Mutating a minibinder against a bacterial nucleoside diphosphate kinase

Target, nucleoside diphosphate kinase: MEYTYIVVKPNADERAERIIEELPCKVEKVALHVSLPREFWESFYVVHRGKSFYEELLDFMSSGNTSHFIGYGDGVIKKVRKAIGATDPSKAEPGTIRAKYGRSITENAIHASDSPSSAHFELSVGLTGLLQYGYIDLKRFMELKERFLGGEEVKHA

Starting binder: MLSKIEEVENVEELKKLVREAFKAGFIAVTARLPGGIVARAVRDGDRVYLEVFGPDEEKAREVKEEMKEFLRELLKELQ

Predicted starting complex, target first:
């Protein structure tokens, strides 16, 4: 089952549920309006380490609340990325989420995974972090892990 | 806290991280290793759900097999 990890960013978080209703996919709500520290975002955005915008992105993401979702369904990664629009809101096609709710290339309203491997990484880090900071409980963590991530069972020898 | 996210340099540091975390009562560990490898170990009673993935599938598989051996022994020690 294809899925994408979706984060409504601090500049748009108060509208998170409205924004998610605009997406062309089924959506699982993971955590709404949560505050995660810079350290979490360092892990989540590790792919951008060393890039000129990295520190600004981390400061922004830790500056306010975010809301976390899993979008799923056939071709969901490409569908959602098309619906959210270009990274730079000033270049996003009219009607896309970033054209409507984005303020700048950094404060661009929403994140969605760009590949199956990115989705797997981001969901792994996302669920672990949300559990770490108490925003989801163990039962919810295990449920989402089973549905979307899985893992090989290892028993003692 | 029930879970940890950490960066480790190699599989031996991963083993140490997981051992210390499970002994301290953590149930979920997600760790990043060089080369974009990610390991996730989630404890549920006397078993652990393990996944290791990354762009280099062969390297990730090697790390996973080492961790499986380690976890079988660790779970025995933690009983």
């Amino acid at each position: 089952m294809e899925y994408t990890y979706i984060v409504v960013k601090p500049n748009a978080d108060e509208r998170a549920e409205r924004i998610i209703e605009e997406l062309p996919c089924k959506v699982e709500k993971v955590a709404l309006h949560v505050s995660l520290p810079r350290e979490f975002w360092e892990s989540f955005y590790v792919v951008h380490r060393g890039k000129s915008f990295y520190e600004e992105l981390l400061d922004f993401m830790s500056s306010g609340n975010t809301s976390h979702f899993i979008g799923y369904g056939d071709g969901v990664i490409k569908k959602v990325r098309k619906a959210i629009g270009a990274t730079d809101p000033s270049k996003a096609e009219p009607g896309t989420i970033r054209a409507k709710y984005g303020r700048s290339i950094t404060e661009n309203a929403i994140h969605a995974s760009d590949s199956p491997s990115s989705a797997h990484f981001e969901l792994s880090v996302g669920l672990t972090g949300l559990l770490q900071y108490g925003y989801i409980d163990l039962k919810r963590f295990m449920e989402l892990k089973e549905r979307f991530l899985g893992g090989e069972e290892v028993k003692h020898a | 806290m029930l879970s940890k996210i950490e960066e480790v340099e190699n599989v031996e540091e991963l083993k140490k991280l997981v051992r210390e975390a499970f002994k301290a009562g953590f149930i979920a560990v997600t760790a990043r290793l060089p080369g974009g490898i990610v390991a996730r170990a989630v404890r549920d009673g006397d078993r652990v759900y393990l996944e290791v993935f990354g762009p280099d599938e062969e390297k990730a598989r090697e790390v996973k097999e080492e961790m499986k051996e380690f976890l079988r022994e660790l779970l025995k020690e933690l009983q």

All structures and outcomes described here were predicted by a structural model, and none was verified by measurement.

The first candidate carried Ile27Leu and Gln79Lys. The binder's loop residue Ile27 had rested on target Leu138, and its terminal Gln79 had hydrogen-bonded to target His156. The predicted binding outcome, compared with the starting sequence, was a wash, and neither mutation was kept. Leu27 preserved the hydrophobic contact while Lys79 only grazed His156, suggesting that the hydrogen bond mattered little.

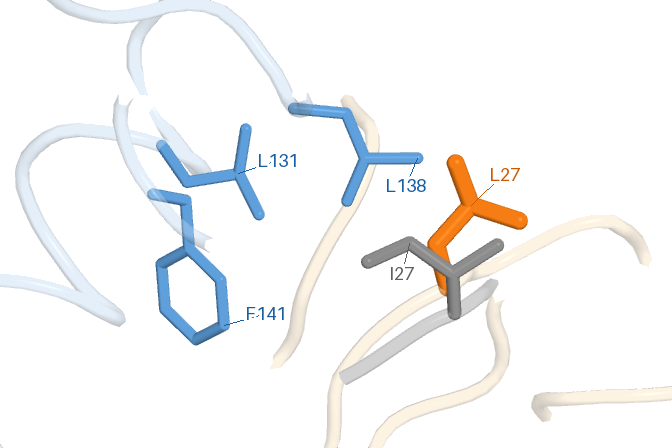
Ile27Leu beside target Leu131, Leu138 and Phe141, with the old side chain gray, the new one orange and the target's residues blue. Here and below, any dashes link polar atoms that lie close in one sampled model; the text goes by what most predictions agree on, which may be fewer bonds.

Ser3Gly altered the binder's N-terminal loop, where serine had hydrogen-bonded to the backbone of target Thr128 and Gln132 and touched Leu131. It left the binder a stronger one in the prediction and became the parent sequence. Gly3 hardly met those residues, but binder Ile27 reached target Leu131 and binder Thr30 packed on target Ser124. Removing the side chain may have let neighboring residues settle closer.

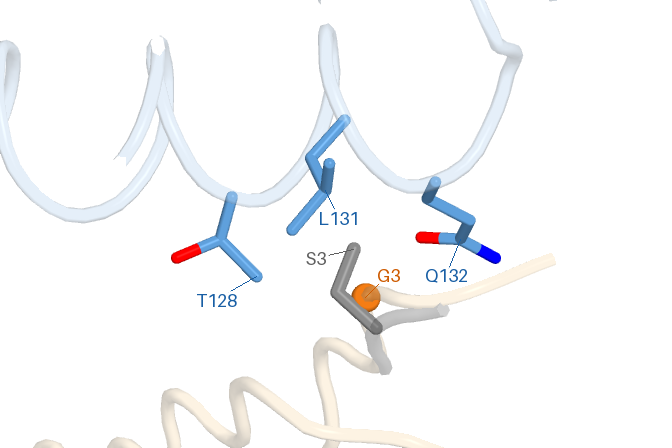
Ser3Gly beside target Thr128, Leu131 and Gln132.

Val42Phe was paired with Arg72Asp. Val42, on the binder's third strand, had packed against target Phe141, Met142 and Lys145; helical Arg72 had brushed the target's tail from Val154 to Ala157. Once both were made, the modelled interaction was severely undermined, with no reliable bound arrangement, and the parent sequence stayed. The ring may have been too large for valine's space, though the charge reversal could also have been responsible.

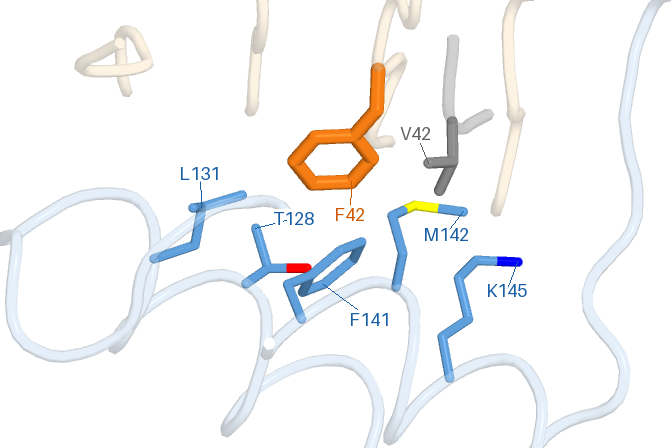
Val42Phe with target Leu131, Phe141, Met142 and Lys145.

Next came Glu7Asp and Lys68Leu. Glu7, on the first strand, had formed a salt bridge with target Arg49, and helical Lys68 another with target Glu152. The pair hurt predicted binding and was dropped. Asp7 kept its bridge, whereas Leu68 could only pack against Glu152, and some binder contacts with target Met142, Lys155 and His156 vanished. The lost charge pairing was a plausible but unisolated cause.

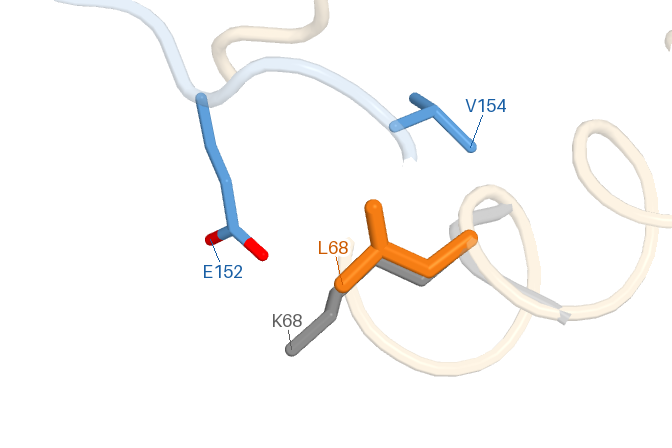
Lys68Leu with target Glu152 and Val154.

Leu2Val and Leu75Tyr replaced a loop leucine lying on target Leu131 and a helix leucine lying on target Lys155 and His156. In this model, they appeared to leave the binder worse at binding, and were discarded. Val2 still touched Leu131. Tyr75 hydrogen-bonded to His156 but left Lys155, and binder Lys76 lost His156. The new bond perhaps failed to repay the disturbed packing.

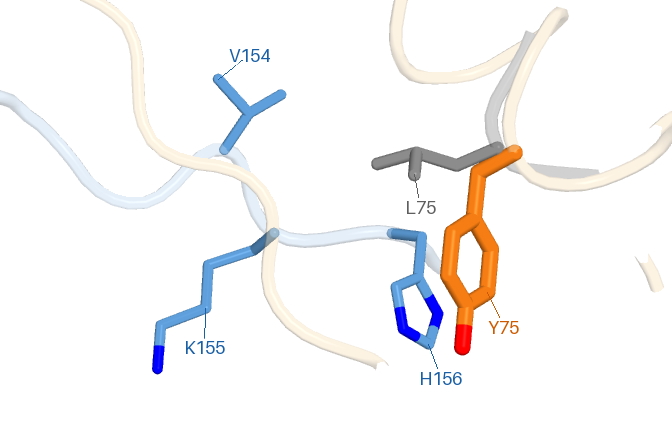
Leu75Tyr with target Val154, Lys155 and His156.

The following entry combined Ile27Met with Lys64Arg. Ile27 had sat among target Leu131, Leu138 and Phe141, and helical Lys64 had paired with target Glu152. The predicted verdict was a badly impaired binder, which was set aside. The model could not place it convincingly. Flexible methionine might have suited the hydrophobic patch less than a branched residue, but the arginine's share was unknown.

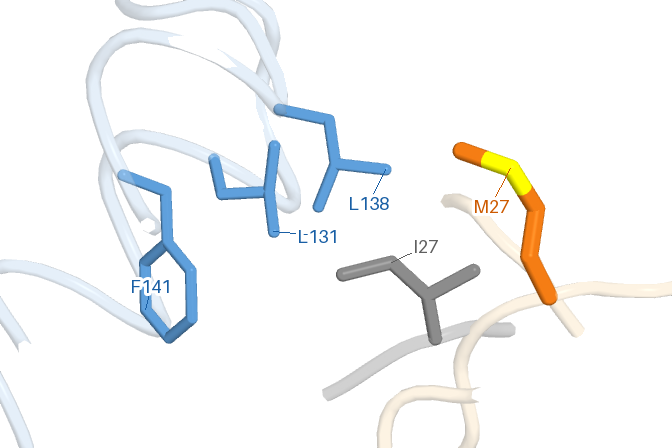
Ile27Met with target Leu131, Leu138 and Phe141.

Gly3Val and Asp44Trp both added bulk. Gly3 had skimmed target Thr128, Leu131 and Gln132, and Asp44, on the third strand, had touched target Met142. Against the parent sequence, the computed outcome was a large loss, and neither was retained. No dependable complex emerged; crowding at either site could have explained it.

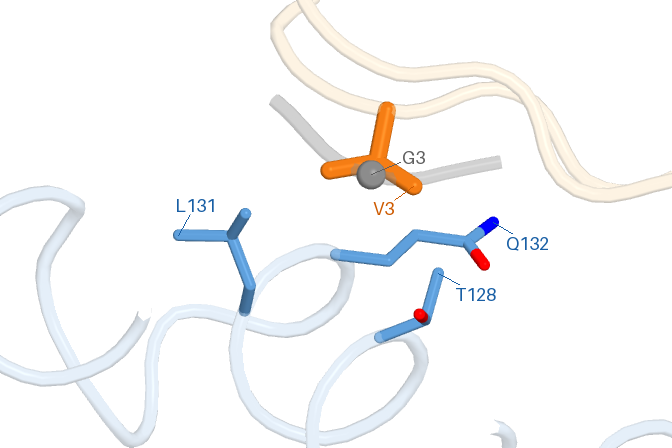
Gly3Val with target Thr128, Leu131 and Gln132.

Met1Ser and Arg47Asn removed the terminal methionine's packing side chain from beside target Gln132 and the fourth-strand arginine that had formed a salt bridge with target Glu153. They left the binder far weaker in the prediction and were rejected. Its placement became uncertain. Short, neutral asparagine could not supply that bridge, a possible cause that was not separated from the change at position 1.

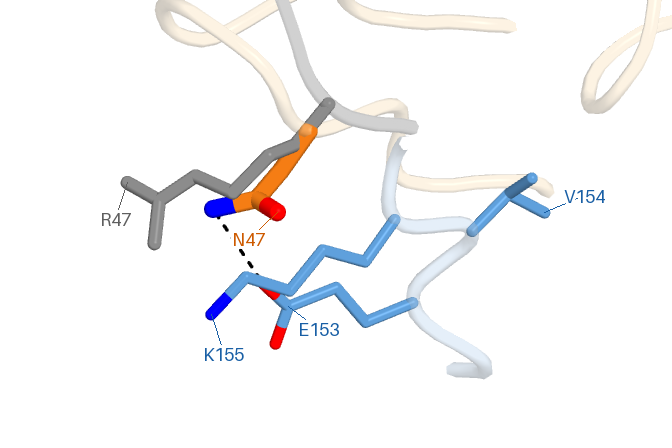
Arg47Asn with target Glu153, Val154 and Lys155.

Leu2Asn was tried alone, at the leucine that packed on target Leu131. Once it was made, the predicted interaction was greatly undermined, and the parent sequence stood. No trustworthy pose was found. In this arrangement the binder seemed to depend on a hydrophobic contact that a polar amide could not provide.

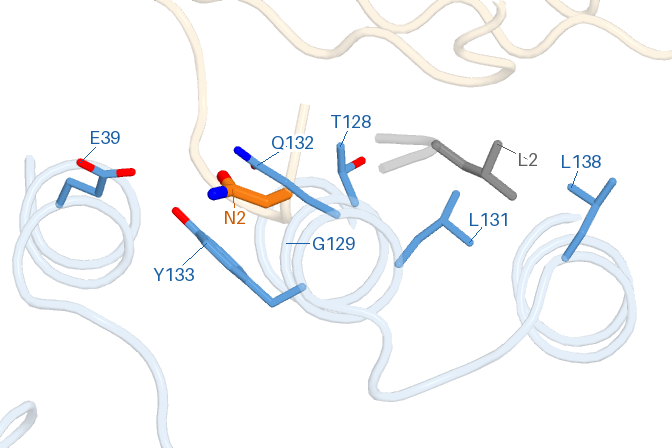
Leu2Asn laid onto the parent's pose, near target Leu131, Gln132 and Tyr133.

Then came Gly3Tyr with Leu75Ser. Gly3 had lain lightly against target Thr128, Leu131 and Gln132, and Leu75 had packed on target Lys155 and His156. The pair sharply hurt predicted binding and was abandoned. The model gave no settled complex. Tyrosine may have crowded the target helix, serine may have left the target's tail unsupported, or both.

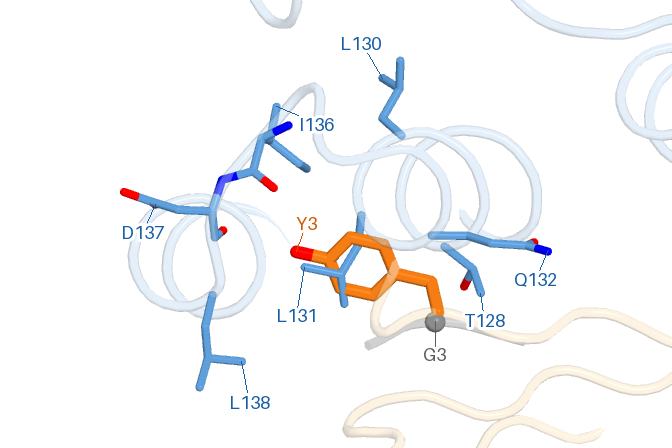
Gly3Tyr laid onto the parent's pose, near target Thr128, Leu131, Gln132 and Leu138.

Gly3Ser restored the original serine at that lightly touching position, alongside Arg40Val. Arg40, on the third strand, had hydrogen-bonded to target Ser124 and the Gly150 backbone and packed on Leu149. In this model, the candidate appeared better at binding, and it became the parent sequence. Val40 packed on target Val125 and Thr128, while Ser3 now grazed target Glu39. Binder Lys4 gained a backbone hydrogen bond to target Gln132, binder Ile5 moved to target Glu39 and Tyr133, and binder Leu2 left target Leu131. The binder had apparently shifted. Since serine had earlier fared worse than glycine, the compact valine was the likelier contributor.

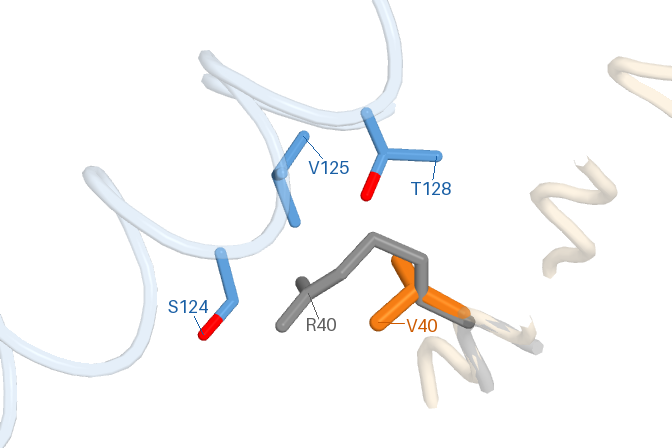
Arg40Val with target Ser124, Val125 and Thr128, the earlier binder laid onto the variant's pose.

The next entry held Leu2Ser and Asp44Tyr. Leu2 now rested on target Gln132 and Tyr133, and Asp44 on target Leu138 and Met142. The predicted verdict was an equivalent binder, so the parent sequence stayed. Ser2 made no lasting contact, while Tyr44 kept the packing and added a hydrogen bond to target Glu153. Either the effects cancelled or neither position mattered much in this pose.

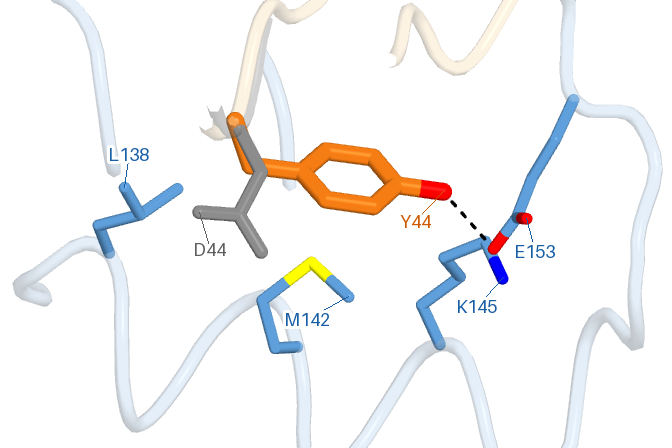
Asp44Tyr with target Leu138, Met142, Lys145 and Glu153.

Lys64Gln and Gln79Arg changed the lysine paired with target Glu152 and the glutamine that by now scarcely reached target His156. Relative to the parent sequence, the modelled outcome was a wash, and neither was adopted. Gln64 lost steady contact, and Arg79 packed on and hydrogen-bonded to His156. These polar contacts may have been interchangeable or simply weak.

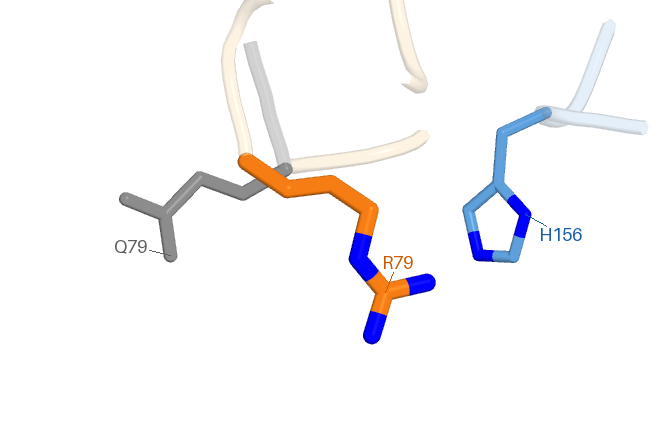
Gln79Arg with target His156.

Ile5Phe enlarged a first-strand residue that had packed on target Glu39, Phe40, Gln132 and Tyr133. It left the binder about equally good in the prediction and was not kept. Phe5 retained those neighbors and reached target Gly129. The site seemed to have room for a ring without rewarding it.

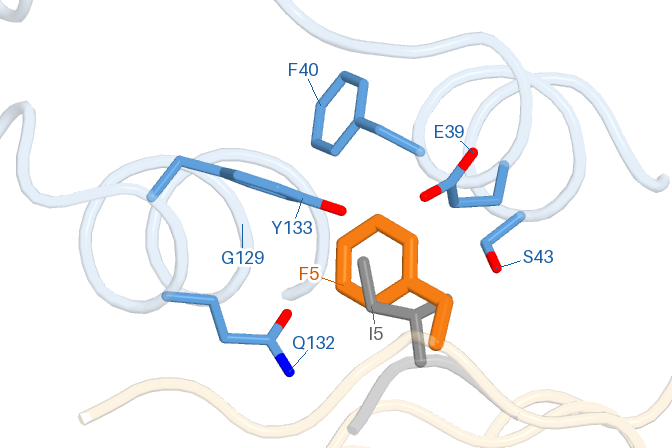
Ile5Phe with target Glu39, Phe40, Gly129, Gln132 and Tyr133.

Glu7Gln and Asp46Phe neutralized the glutamate bridged to target Arg49 and a loop aspartate that had brushed target Val154, Lys155 and His156. With both made, the computed interaction was preserved, and the parent sequence remained. Gln7 hardly touched Arg49, while Phe46 packed on His156. The salt bridge appeared dispensable, unless the ring had compensated.

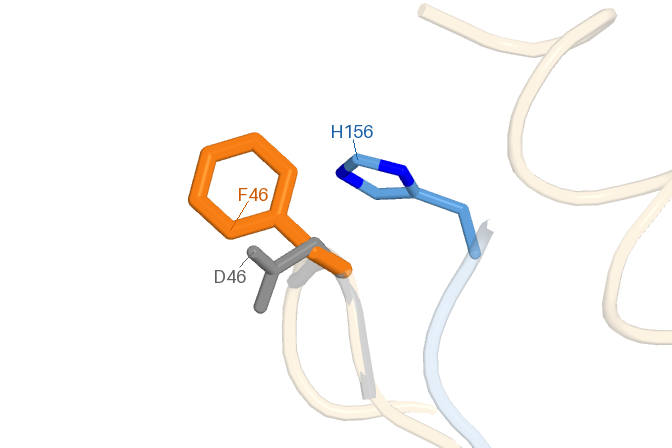
Asp46Phe with target His156.

Leu2Ile was tested with Arg32Leu. Leu2 had touched target Gln132 and Tyr133. Arg32, on the second strand, had formed a salt bridge with target Glu42 and hydrogen bonds to Ser43 and the Glu39 backbone, but lay near the like-charged target Arg49. The pair did not appreciably change predicted binding and was not retained. Ile2 just grazed Gln132, and Leu32 packed only on Ser43. Relief from repulsion may have offset the lost polar bonds.

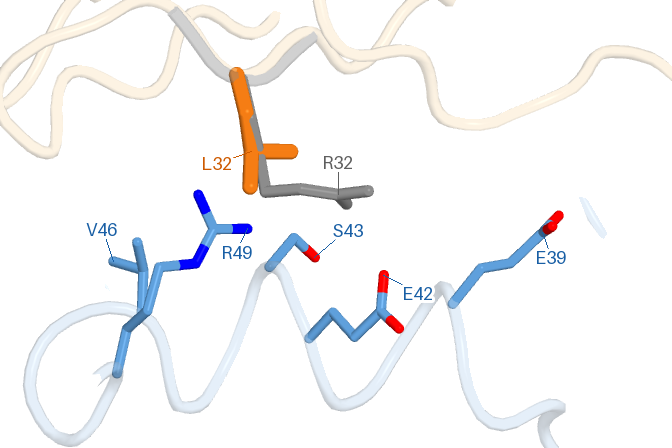
Arg32Leu with target Glu39, Glu42, Ser43 and Arg49.

Val40Asn placed an amide where valine had packed on target Val125 and Thr128. In this model, it appeared to leave the binder worse at binding, so valine stayed. Asn40 kept those contacts and hydrogen-bonded to target Ser124, but binder Tyr49 lost its own bond to Ser124 and binder Leu50 came off target Val154. Burying a polar group probably cost more than the exchanged bonds returned.

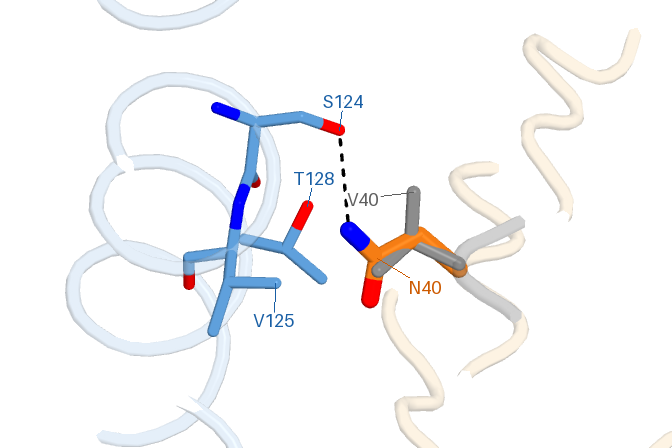
Val40Asn with target Ser124, Val125 and Thr128.

Another entry combined Leu2Asn and Ser3Gly, where Leu2 had packed on target Gln132 and Tyr133 and Ser3 had barely reached target Glu39. The predicted verdict was an improved binder, which became the parent sequence. Both new residues only brushed Gln132, so the contacts did not explain the gain. Leu2Asn had been very damaging earlier, also beside Gly3, but the leucine then packed on target Leu131. With Val40 present and the pose shifted, that contact was evidently no longer needed.

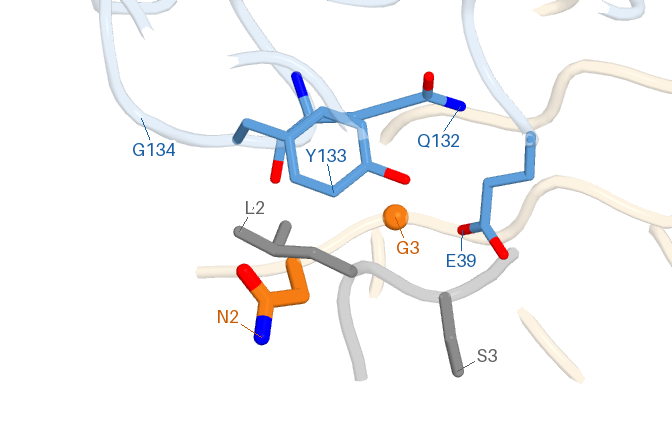
Leu2Asn and Ser3Gly near target Glu39, Gln132 and Tyr133.

Tyr49Trp and Glu51Asp both lay on the fourth strand. Tyr49 had hydrogen-bonded to target Ser124 and packed on Phe141, Lys145 and Leu149; Glu51 had skimmed target His120 and Ser124. Against the parent sequence, the predicted outcome was a wash, and neither was kept. Trp49 covered the same surface without the hydrogen bond, Asp51 bonded to His120, and binder Leu50 lost target Val154. Small gains and losses probably balanced.

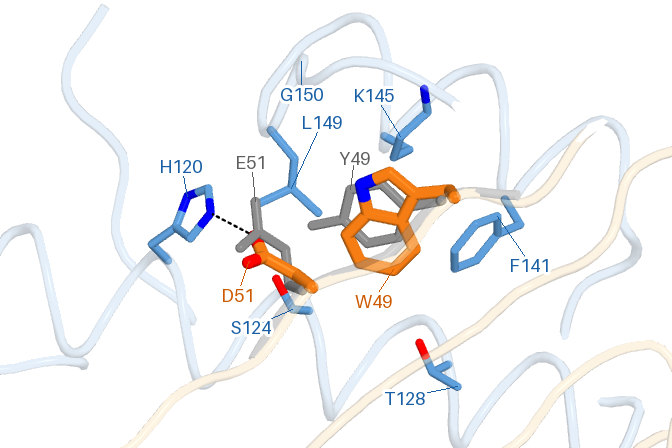
Tyr49Trp and Glu51Asp with target His120, Ser124, Phe141, Lys145 and Leu149.

The best design carried Leu2Asn, Ser3Gly and Arg40Val. It was predicted to bind far better than the start, with a confidently modelled interface.

Final binder: MNGKIEEVENVEELKKLVREAFKAGFIAVTARLPGGIVAVAVRDGDRVYLEVFGPDEEKAREVKEEMKEFLRELLKELQ

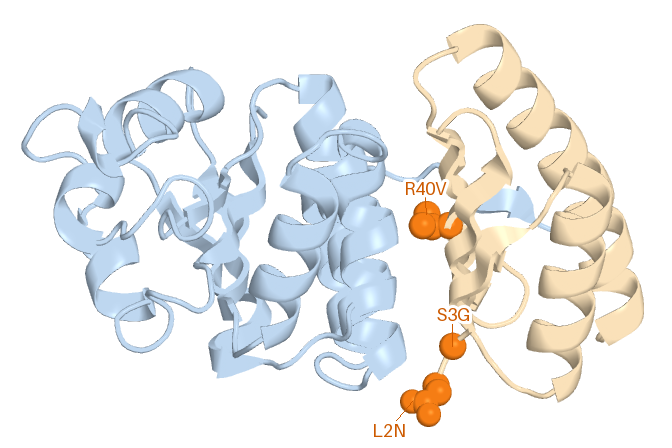
The final complex, with the target pale blue, the binder pale orange and the side chains that differ from the start as orange spheres.

Overall, the predictions favored hydrophobic side chains against the target's helices: valine rather than a polar residue at binder position 40 against Val125 and Thr128, isoleucine or phenylalanine at 5 against Phe40 and Tyr133, a branched residue at 27 against Leu131 and Leu138, and an aromatic at 49 against Phe141 and Leu149. Valine at 42 also packed on Phe141. The target's tail was held by backbone pairing of binder Val48 with Val154, a salt bridge from binder Arg47 to Glu153, and binder Leu75 on Lys155 and His156. Glycine was preferred at 3, while the needs of position 2 depended on the pose. The predictions argued against bulk at 3 or 42, methionine at 27 and replacing Arg47 or Leu75, although each was tested only alongside another mutation. Extra hydrogen bonds alone did not bring a predicted gain.